Student: A tryptophan, far away in sequence from the rest of the binding site, stands out on this target, a bacterial DUF86 domain-containing protein. I have an 80-residue minibinder to go with it.

Target: MIIWRGQVLKEEIKARLVKHVAFLEEEIKDYAYFGQVTWNDYMANRSTRRDLERWIENIINSSIDIAKIILSSEGISLSDTYREVVLSLSLVKEFNNEEAEELSKWVRFRNIISHEYLDIKWTSMKRFIAETEQLYKRFLNNAKEYVKKKLQEDK

Starting binder: MTKEEELLFDFLDELSDEQFKEFVKSVRKEYRSENGGNPNTPPDSDEFMKAMIETFKDWMKEHGNYKDAFQFLSEFAELQ

Folding the sequences together gives this model.
Amino acid sequence: MIIWRGQVLKEEIKARLVKHVAFLEEEIKDYAYFGQVTWNDYMANRSTRRDLERWIENIINSSIDIAKIILSSEGISLSDTYREVVLSLSLVKEFNNEEAEELSKWVRFRNIISHEYLDIKWTSMKRFIAETEQLYKRFLNNAKEYVKKKLQEDK
Amino acid sequence: MTKEEELLFDFLDELSDEQFKEFVKSVRKEYRSENGGNPNTPPDSDEFMKAMIETFKDWMKEHGNYKDAFQFLSEFAELQ
């Protein structure tokens, strides 16, 4: 079957977007679980440290990936830094300036997690958990509304 | 996130590994002095964040005398 090249690319982009949104939705379900991790659990158990760190990276990286796909779909040029990429979501109808600004501020936490000072990492990750649940839930909902819009526009 | 926390995390992102190590040493010293000096005291995350903020503020005062904290923050902000 011969398909228009533009049509194939649009379907691939939508499939990637749906996949990343579904992944983020699953990760967000674990806020209560990771919120129960204690300092003693974190310090004593390498597996617990890796799980918590990866979970935060998954949330942040998923939000960046979703932002990149949405901006590309809207024909918006991608900035050189991930923080600016996320901030550019303010140019998309389903997102607002305040949310894009707040999301962009948390992007930097990936770098803090890369350092091996457990007290610094622990303190920073506890702040992330305490402050970001509603932020990422709202982001997820806005991303879902964007997906619904794009699916309707094609049909 | 407070404005001070935002600036702190931007600052940390710019540090070399050696500068980051020196920052961590200073934070631990500040934390211990505020919490009885016991090196085995588990970090209370709120109190440890306060120590990070105070250490950052002391760093900015010190470098503000030489490198102008306004200049540092402006250059840092433009690189973001």

Tutor: That is the target's Trp39, which meets a binder loop. Most of the site runs from Lys105 to Glu131, across helices and a loop. The structures here are computed, so every effect on binding is a prediction rather than a measurement. Each mutant is compared with the incumbent, the best design so far.

Student: Glu6, in the binder's first helix, forms a salt bridge with the target's Lys105. How does binding shift, if at all, with Glu6→Asp?

Tutor: Predicted binding shifts upward, and this becomes the incumbent. Asp6 keeps Lys105 and adds a salt bridge and a backbone hydrogen bond with the target's Arg108. The shorter side chain seems to place its charge within reach of both.

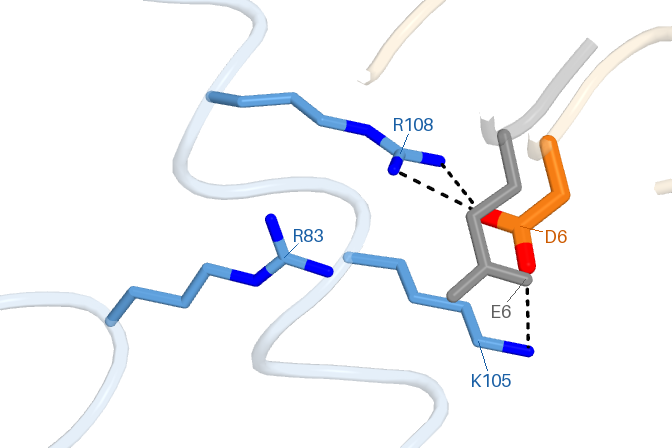
Glu6→Asp near the target's Arg83, Lys105 and Arg108, with the old side chain gray, the new one orange and target residues blue. Each close-up shows one of several predicted models, with close polar atoms joined by dashes; some don't hold up in repeat predictions, and the text doesn't count them.

Student: Phe9, on the same helix, rests against the target's Arg108, Phe109 and Ile112. Would Phe9→Met disrupt binding?

Tutor: Yes, it is predicted to weaken. Met9 still reaches Phe109 and Ile112 but loses Arg108, and the binder's Phe20 leaves the target's Ile120. A flexible chain probably covers this patch less well than a flat ring.

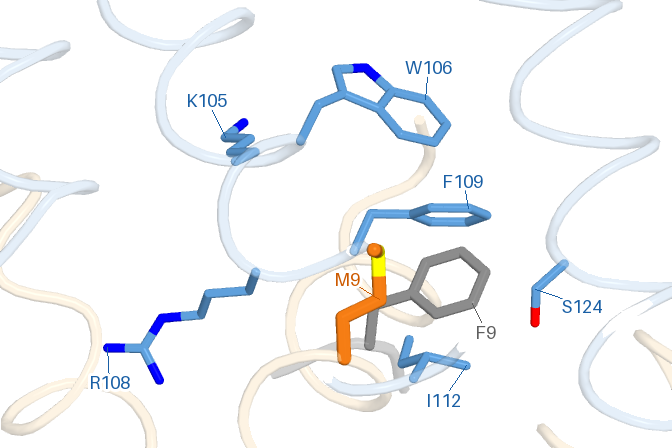
Phe9→Met with the target's Arg108, Phe109, Ile112 and neighbors.

Student: Would Phe9→Arg, at that same patch, make the binder better?

Tutor: Probably not; it looks far worse in the predictions. No reliable bound arrangement emerges, so I can only infer that a positive charge is unwelcome among hydrophobic residues and beside the target's Arg108.

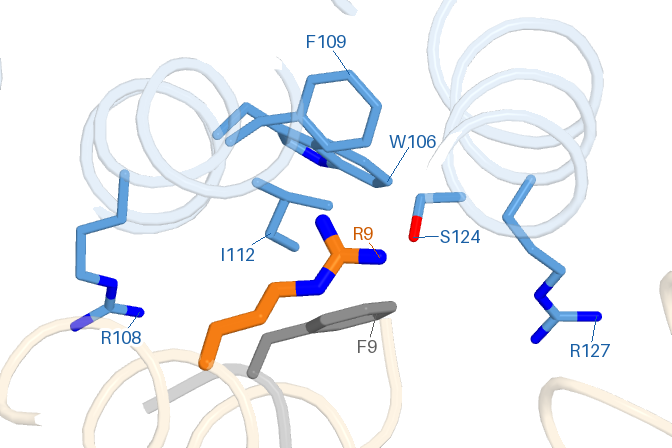
Phe9→Arg with target residues including Arg108, Phe109 and Ile112.

Student: The binder's Ser45, in its third helix, touches the target's Lys126. Briefly: Ser45→Asp and binding?

Tutor: No real predicted effect, so the serine stays. Asp45 only grazes the target's Trp122, Thr123 and Lys126. A nearby opposite charge does not guarantee a salt bridge.

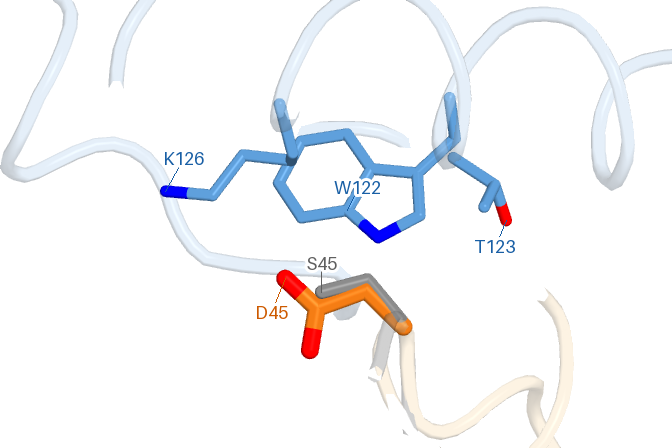
Ser45→Asp beside the target's Trp122, Thr123 and Lys126.

Student: Leu12, in the binder's first helix, leans on the target's Ile112. Imagine the incumbent with only Leu12→Ala. How would affinity compare?

Tutor: Lower, as modelled. Ala12 still touches Ile112, but presumably buries less hydrophobic surface.

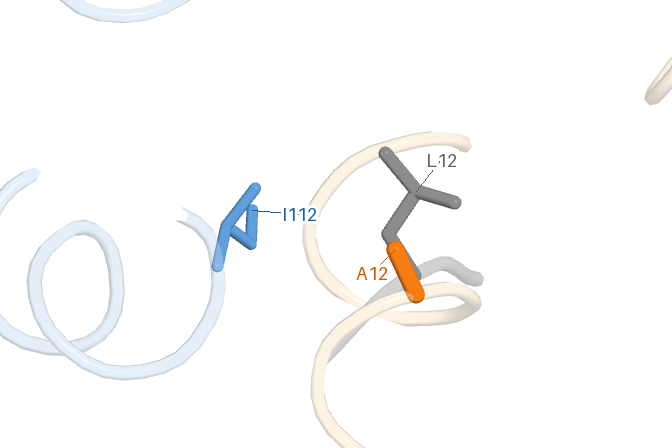
Leu12→Ala next to the target's Ile112.

Student: The binder's Asp10 forms salt bridges with the target's Arg83 and Arg108. Which way does binding move with Asp10→Phe?

Tutor: Downward, by prediction. Phe10 lies against Arg108 but cannot pair with either charge. The binder's Asp6 picks up Arg83 while losing its Lys105 salt bridge, and Phe9 loses Arg108. This basic patch apparently prefers an acid to a ring.

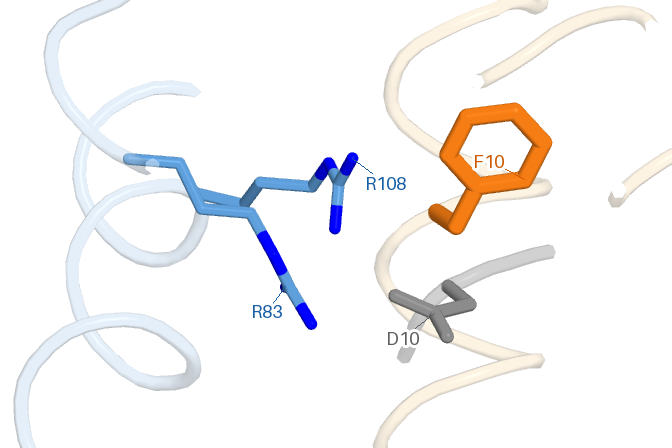
Asp10→Phe with the target's Arg83 and Arg108.

Student: Back to the binder's Phe9, against Arg108, Phe109 and Ile112. Would Phe9→Tyr disrupt binding?

Tutor: No, it enhances predicted binding, and Tyr9 joins Asp6 in the incumbent. The ring keeps those partners and adds a hydrogen bond to the target's Ser124, the likely source of the gain. Elsewhere, the binder's Met1 reaches Phe109, Phe20 reaches Ile112, and Asp46 pairs with the target's Arg127.

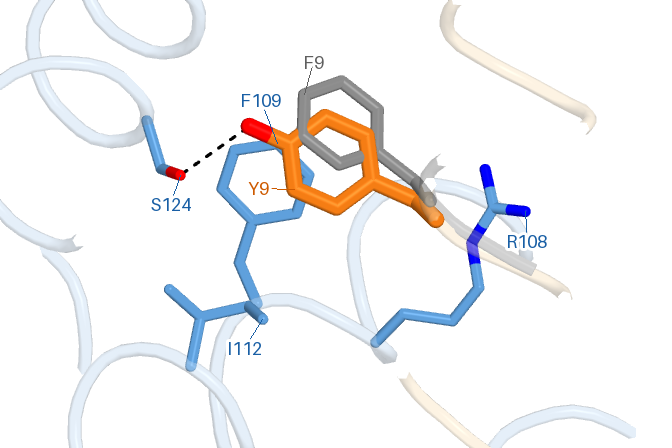
Phe9→Tyr with the target's Arg108, Phe109, Ile112 and Ser124.

Student: Asp68, in the binder's fourth helix, has no lasting contact with the target. Would Asp68→Ile improve things?

Tutor: Probably not; computed binding looks unchanged, and Asp68 remains. Isoleucine doesn't engage the target either.

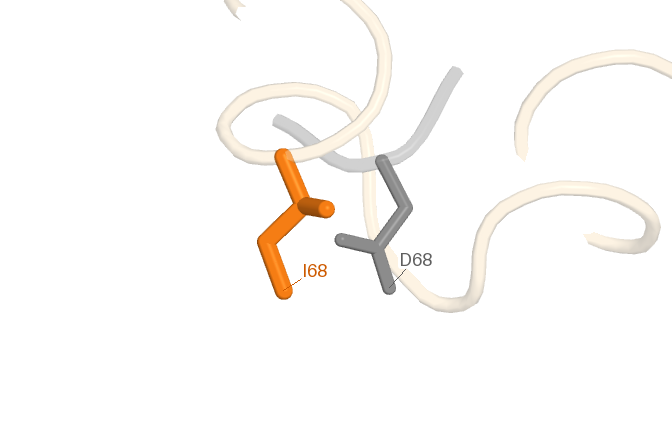
Asp68→Ile, with no target residue near enough to draw.

Student: The binder's Leu12 still sits on Ile112. Leu12→Ser?

Tutor: It impairs predicted binding. Ser12 hardly reaches Ile112. Together with the alanine mutant, that suggests this spot needs hydrophobic bulk.

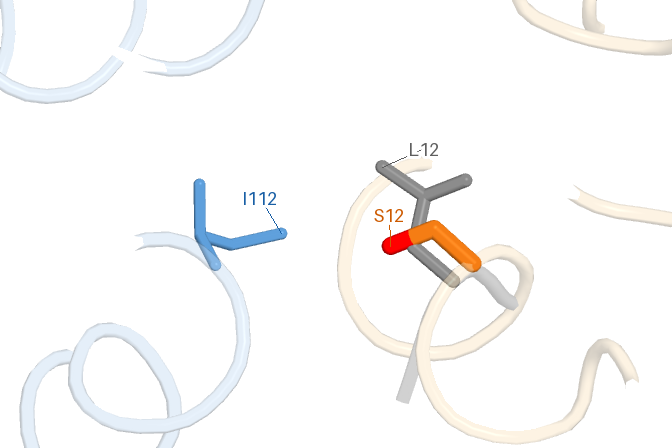
Leu12→Ser next to the target's Ile112.

Student: Pro43, in a binder loop, rests on the target's Trp39. Suppose the only mutation is Pro43→Lys. How does affinity compare?

Tutor: It is expected to be comparable, so the proline stays. Lys43 finds no steady partner, but the binder's Thr41 now touches Trp39 and Pro42 touches the target's Asp119. The neighbors may be compensating.

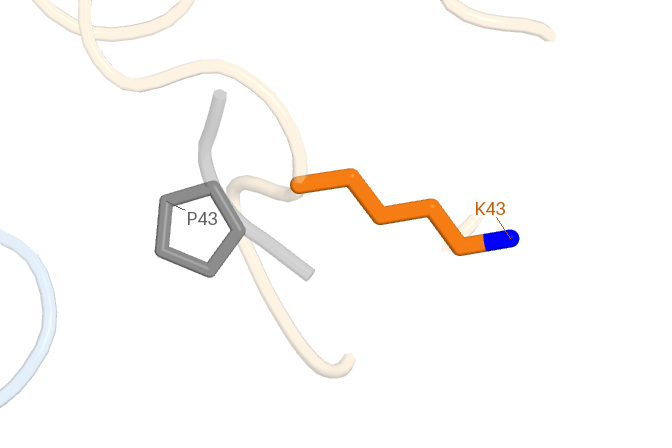
Pro43→Lys, with the old binder laid onto the new pose and no target residue near enough to draw.

Student: The binder's Asp6 pairs with both Lys105 and Arg108. Now that Tyr9 is present, does binding shift with Asp6→Glu?

Tutor: It shifts downward in the predictions, so Asp6 is kept. Glu6 retains Lys105 and the backbone hydrogen bond to Arg108, but loses the Arg108 salt bridge. That points to the salt bridge as aspartate's advantage.

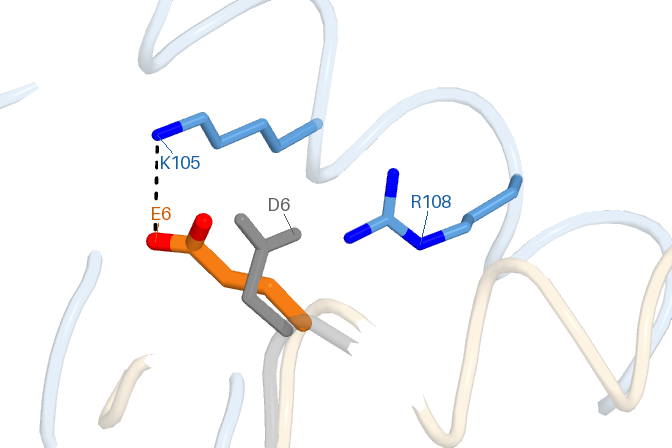
Asp6→Glu with the target's Lys105 and Arg108.

Student: Met1, at the binder's tip, lies on the target's Trp106 and Phe109, with a backbone hydrogen bond to its Glu131. Would Met1→His disrupt binding?

Tutor: Yes, the predicted disruption is large. His1 holds no steady contact, and the binder's Asp46 loses Arg127. Methionine's pliable, nonpolar chain probably settles against those aromatics in a way that the more polar histidine cannot.

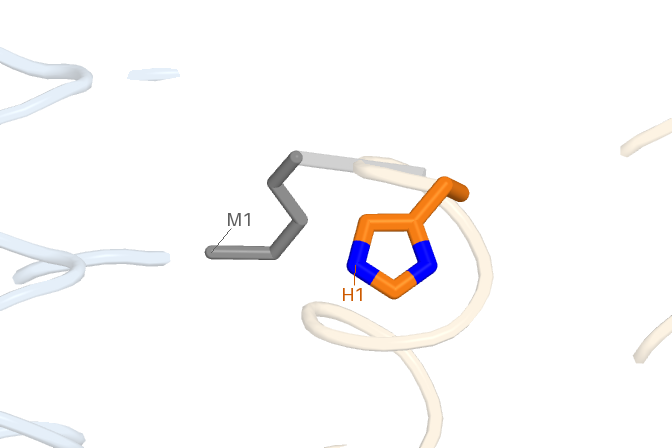
Met1→His, with the old binder laid onto the new pose and no target residue near enough to draw.

Student: The binder's Tyr9 covers Arg108, Phe109 and Ile112 and hydrogen-bonds to Ser124. Would Tyr9→Glu make a better binder?

Tutor: Probably not; it is predicted to be much worse, with no trustworthy bound structure. Both charges have now fared badly here, which suggests that hydrophobic coverage matters more than pairing with Arg108.

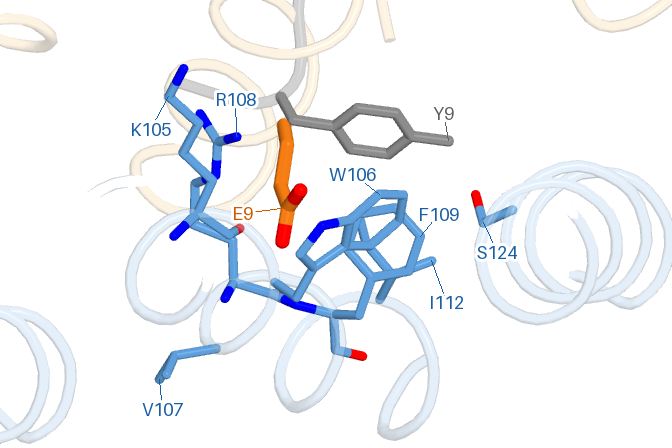
Tyr9→Glu, laid onto the earlier design's pose, near the target's Arg108, Phe109, Ile112 and Ser124.

Student: Val24, in the binder's second helix, nestles against the target's Tyr117 and Ile120. Briefly: Val24→Met?

Tutor: It sharply impairs modelled binding. Met24 keeps Ile120 but loses Tyr117, perhaps because the longer chain does not fit the space.

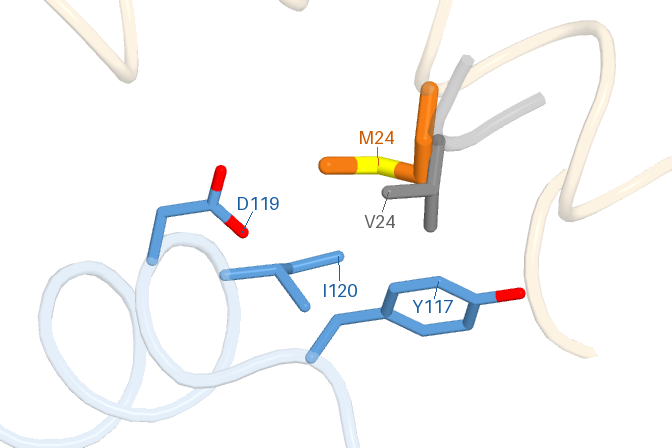
Val24→Met with the target's Tyr117, Asp119 and Ile120.

Student: Imagine Val24→Phe instead, against the same pair. Where would affinity stand?

Tutor: Far below the incumbent's, by prediction. Phe24 also touches Ile120 and misses Tyr117. Both replacements are hydrophobic, so size and shape are the likely trouble.

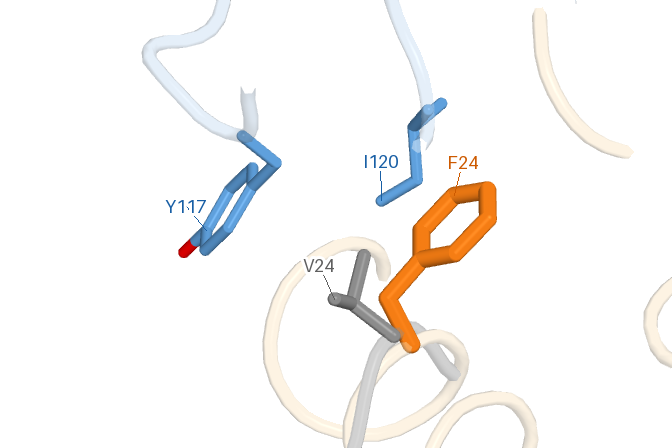
Val24→Phe with the target's Tyr117 and Ile120.

Student: Return to the binder's Pro43, on Trp39. How does binding shift, if at all, with Pro43→Leu?

Tutor: Predicted binding rises, and Leu43 enters the incumbent. It keeps Trp39 and also touches the target's Asp119, although the binder's Asp46 loses its salt bridge to Arg127. Leucine plausibly spans the gap with a nonpolar reach that proline lacks, while lysine did not settle there.

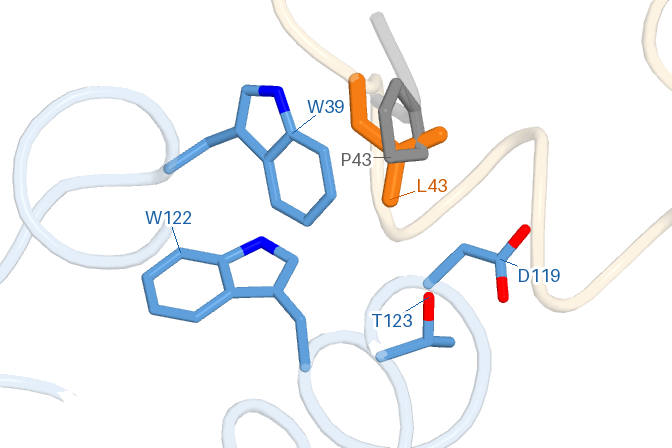
Pro43→Leu with the target's Trp39, Asp119, Trp122 and Thr123.

Student: Phe56, in the binder's third helix, makes no consistent target contact. Would Phe56→Met disrupt binding?

Tutor: No, computed binding looks undisturbed, and Phe56 stays. Met56 is also clear of the target. The binder's Asp46 regains Arg127 and Met1 touches Lys105, without evident benefit.

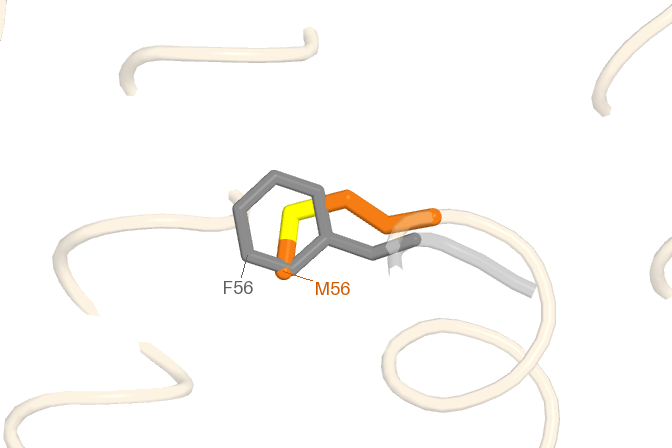
Phe56→Met, with no target residue near enough to draw.

Student: Which design comes out best overall?

Tutor: The one carrying Glu6→Asp/Phe9→Tyr/Pro43→Leu. It is predicted to bind far better than the start, with a confidently modelled interface.

Final binder: MTKEEDLLYDFLDELSDEQFKEFVKSVRKEYRSENGGNPNTPLDSDEFMKAMIETFKDWMKEHGNYKDAFQFLSEFAELQ

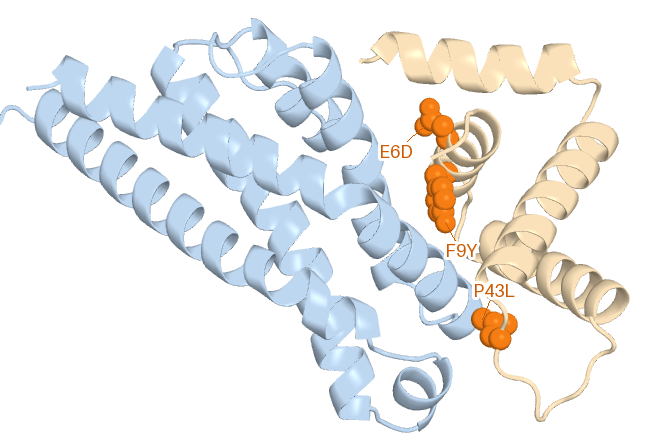
The whole final complex, target pale blue and binder pale orange, with side chains that differ from the start as orange spheres.

Student: So what does this target want from a binder?

Tutor: The predictions favor acids facing its basic patch: Asp6 for Lys105 and Arg108, and Asp10 for Arg83 and Arg108. Position 9 does best with an aromatic ring over Phe109 and Ile112, especially tyrosine, which also reaches Ser124. Nonpolar side chains of suitable size complete the fit: Met1 on Trp106 and Phe109, Leu12 on Ile112, compact Val24 against Tyr117 and Ile120, and Leu43 on Trp39.

The binder's Phe20, Phe48, Met49 and Met52 also pack around the target's Ile120 and Thr123, and its Glu5 and Arg28 pair with Arg127 and Asp119, though no mutation tests them. The predictions argue against a charge or methionine at binder position 9, glutamate at 6, phenylalanine at 10, histidine at 1, small residues at 12 and bulky ones at 24. The mutations at 45, 56 and 68 offer no predicted gain.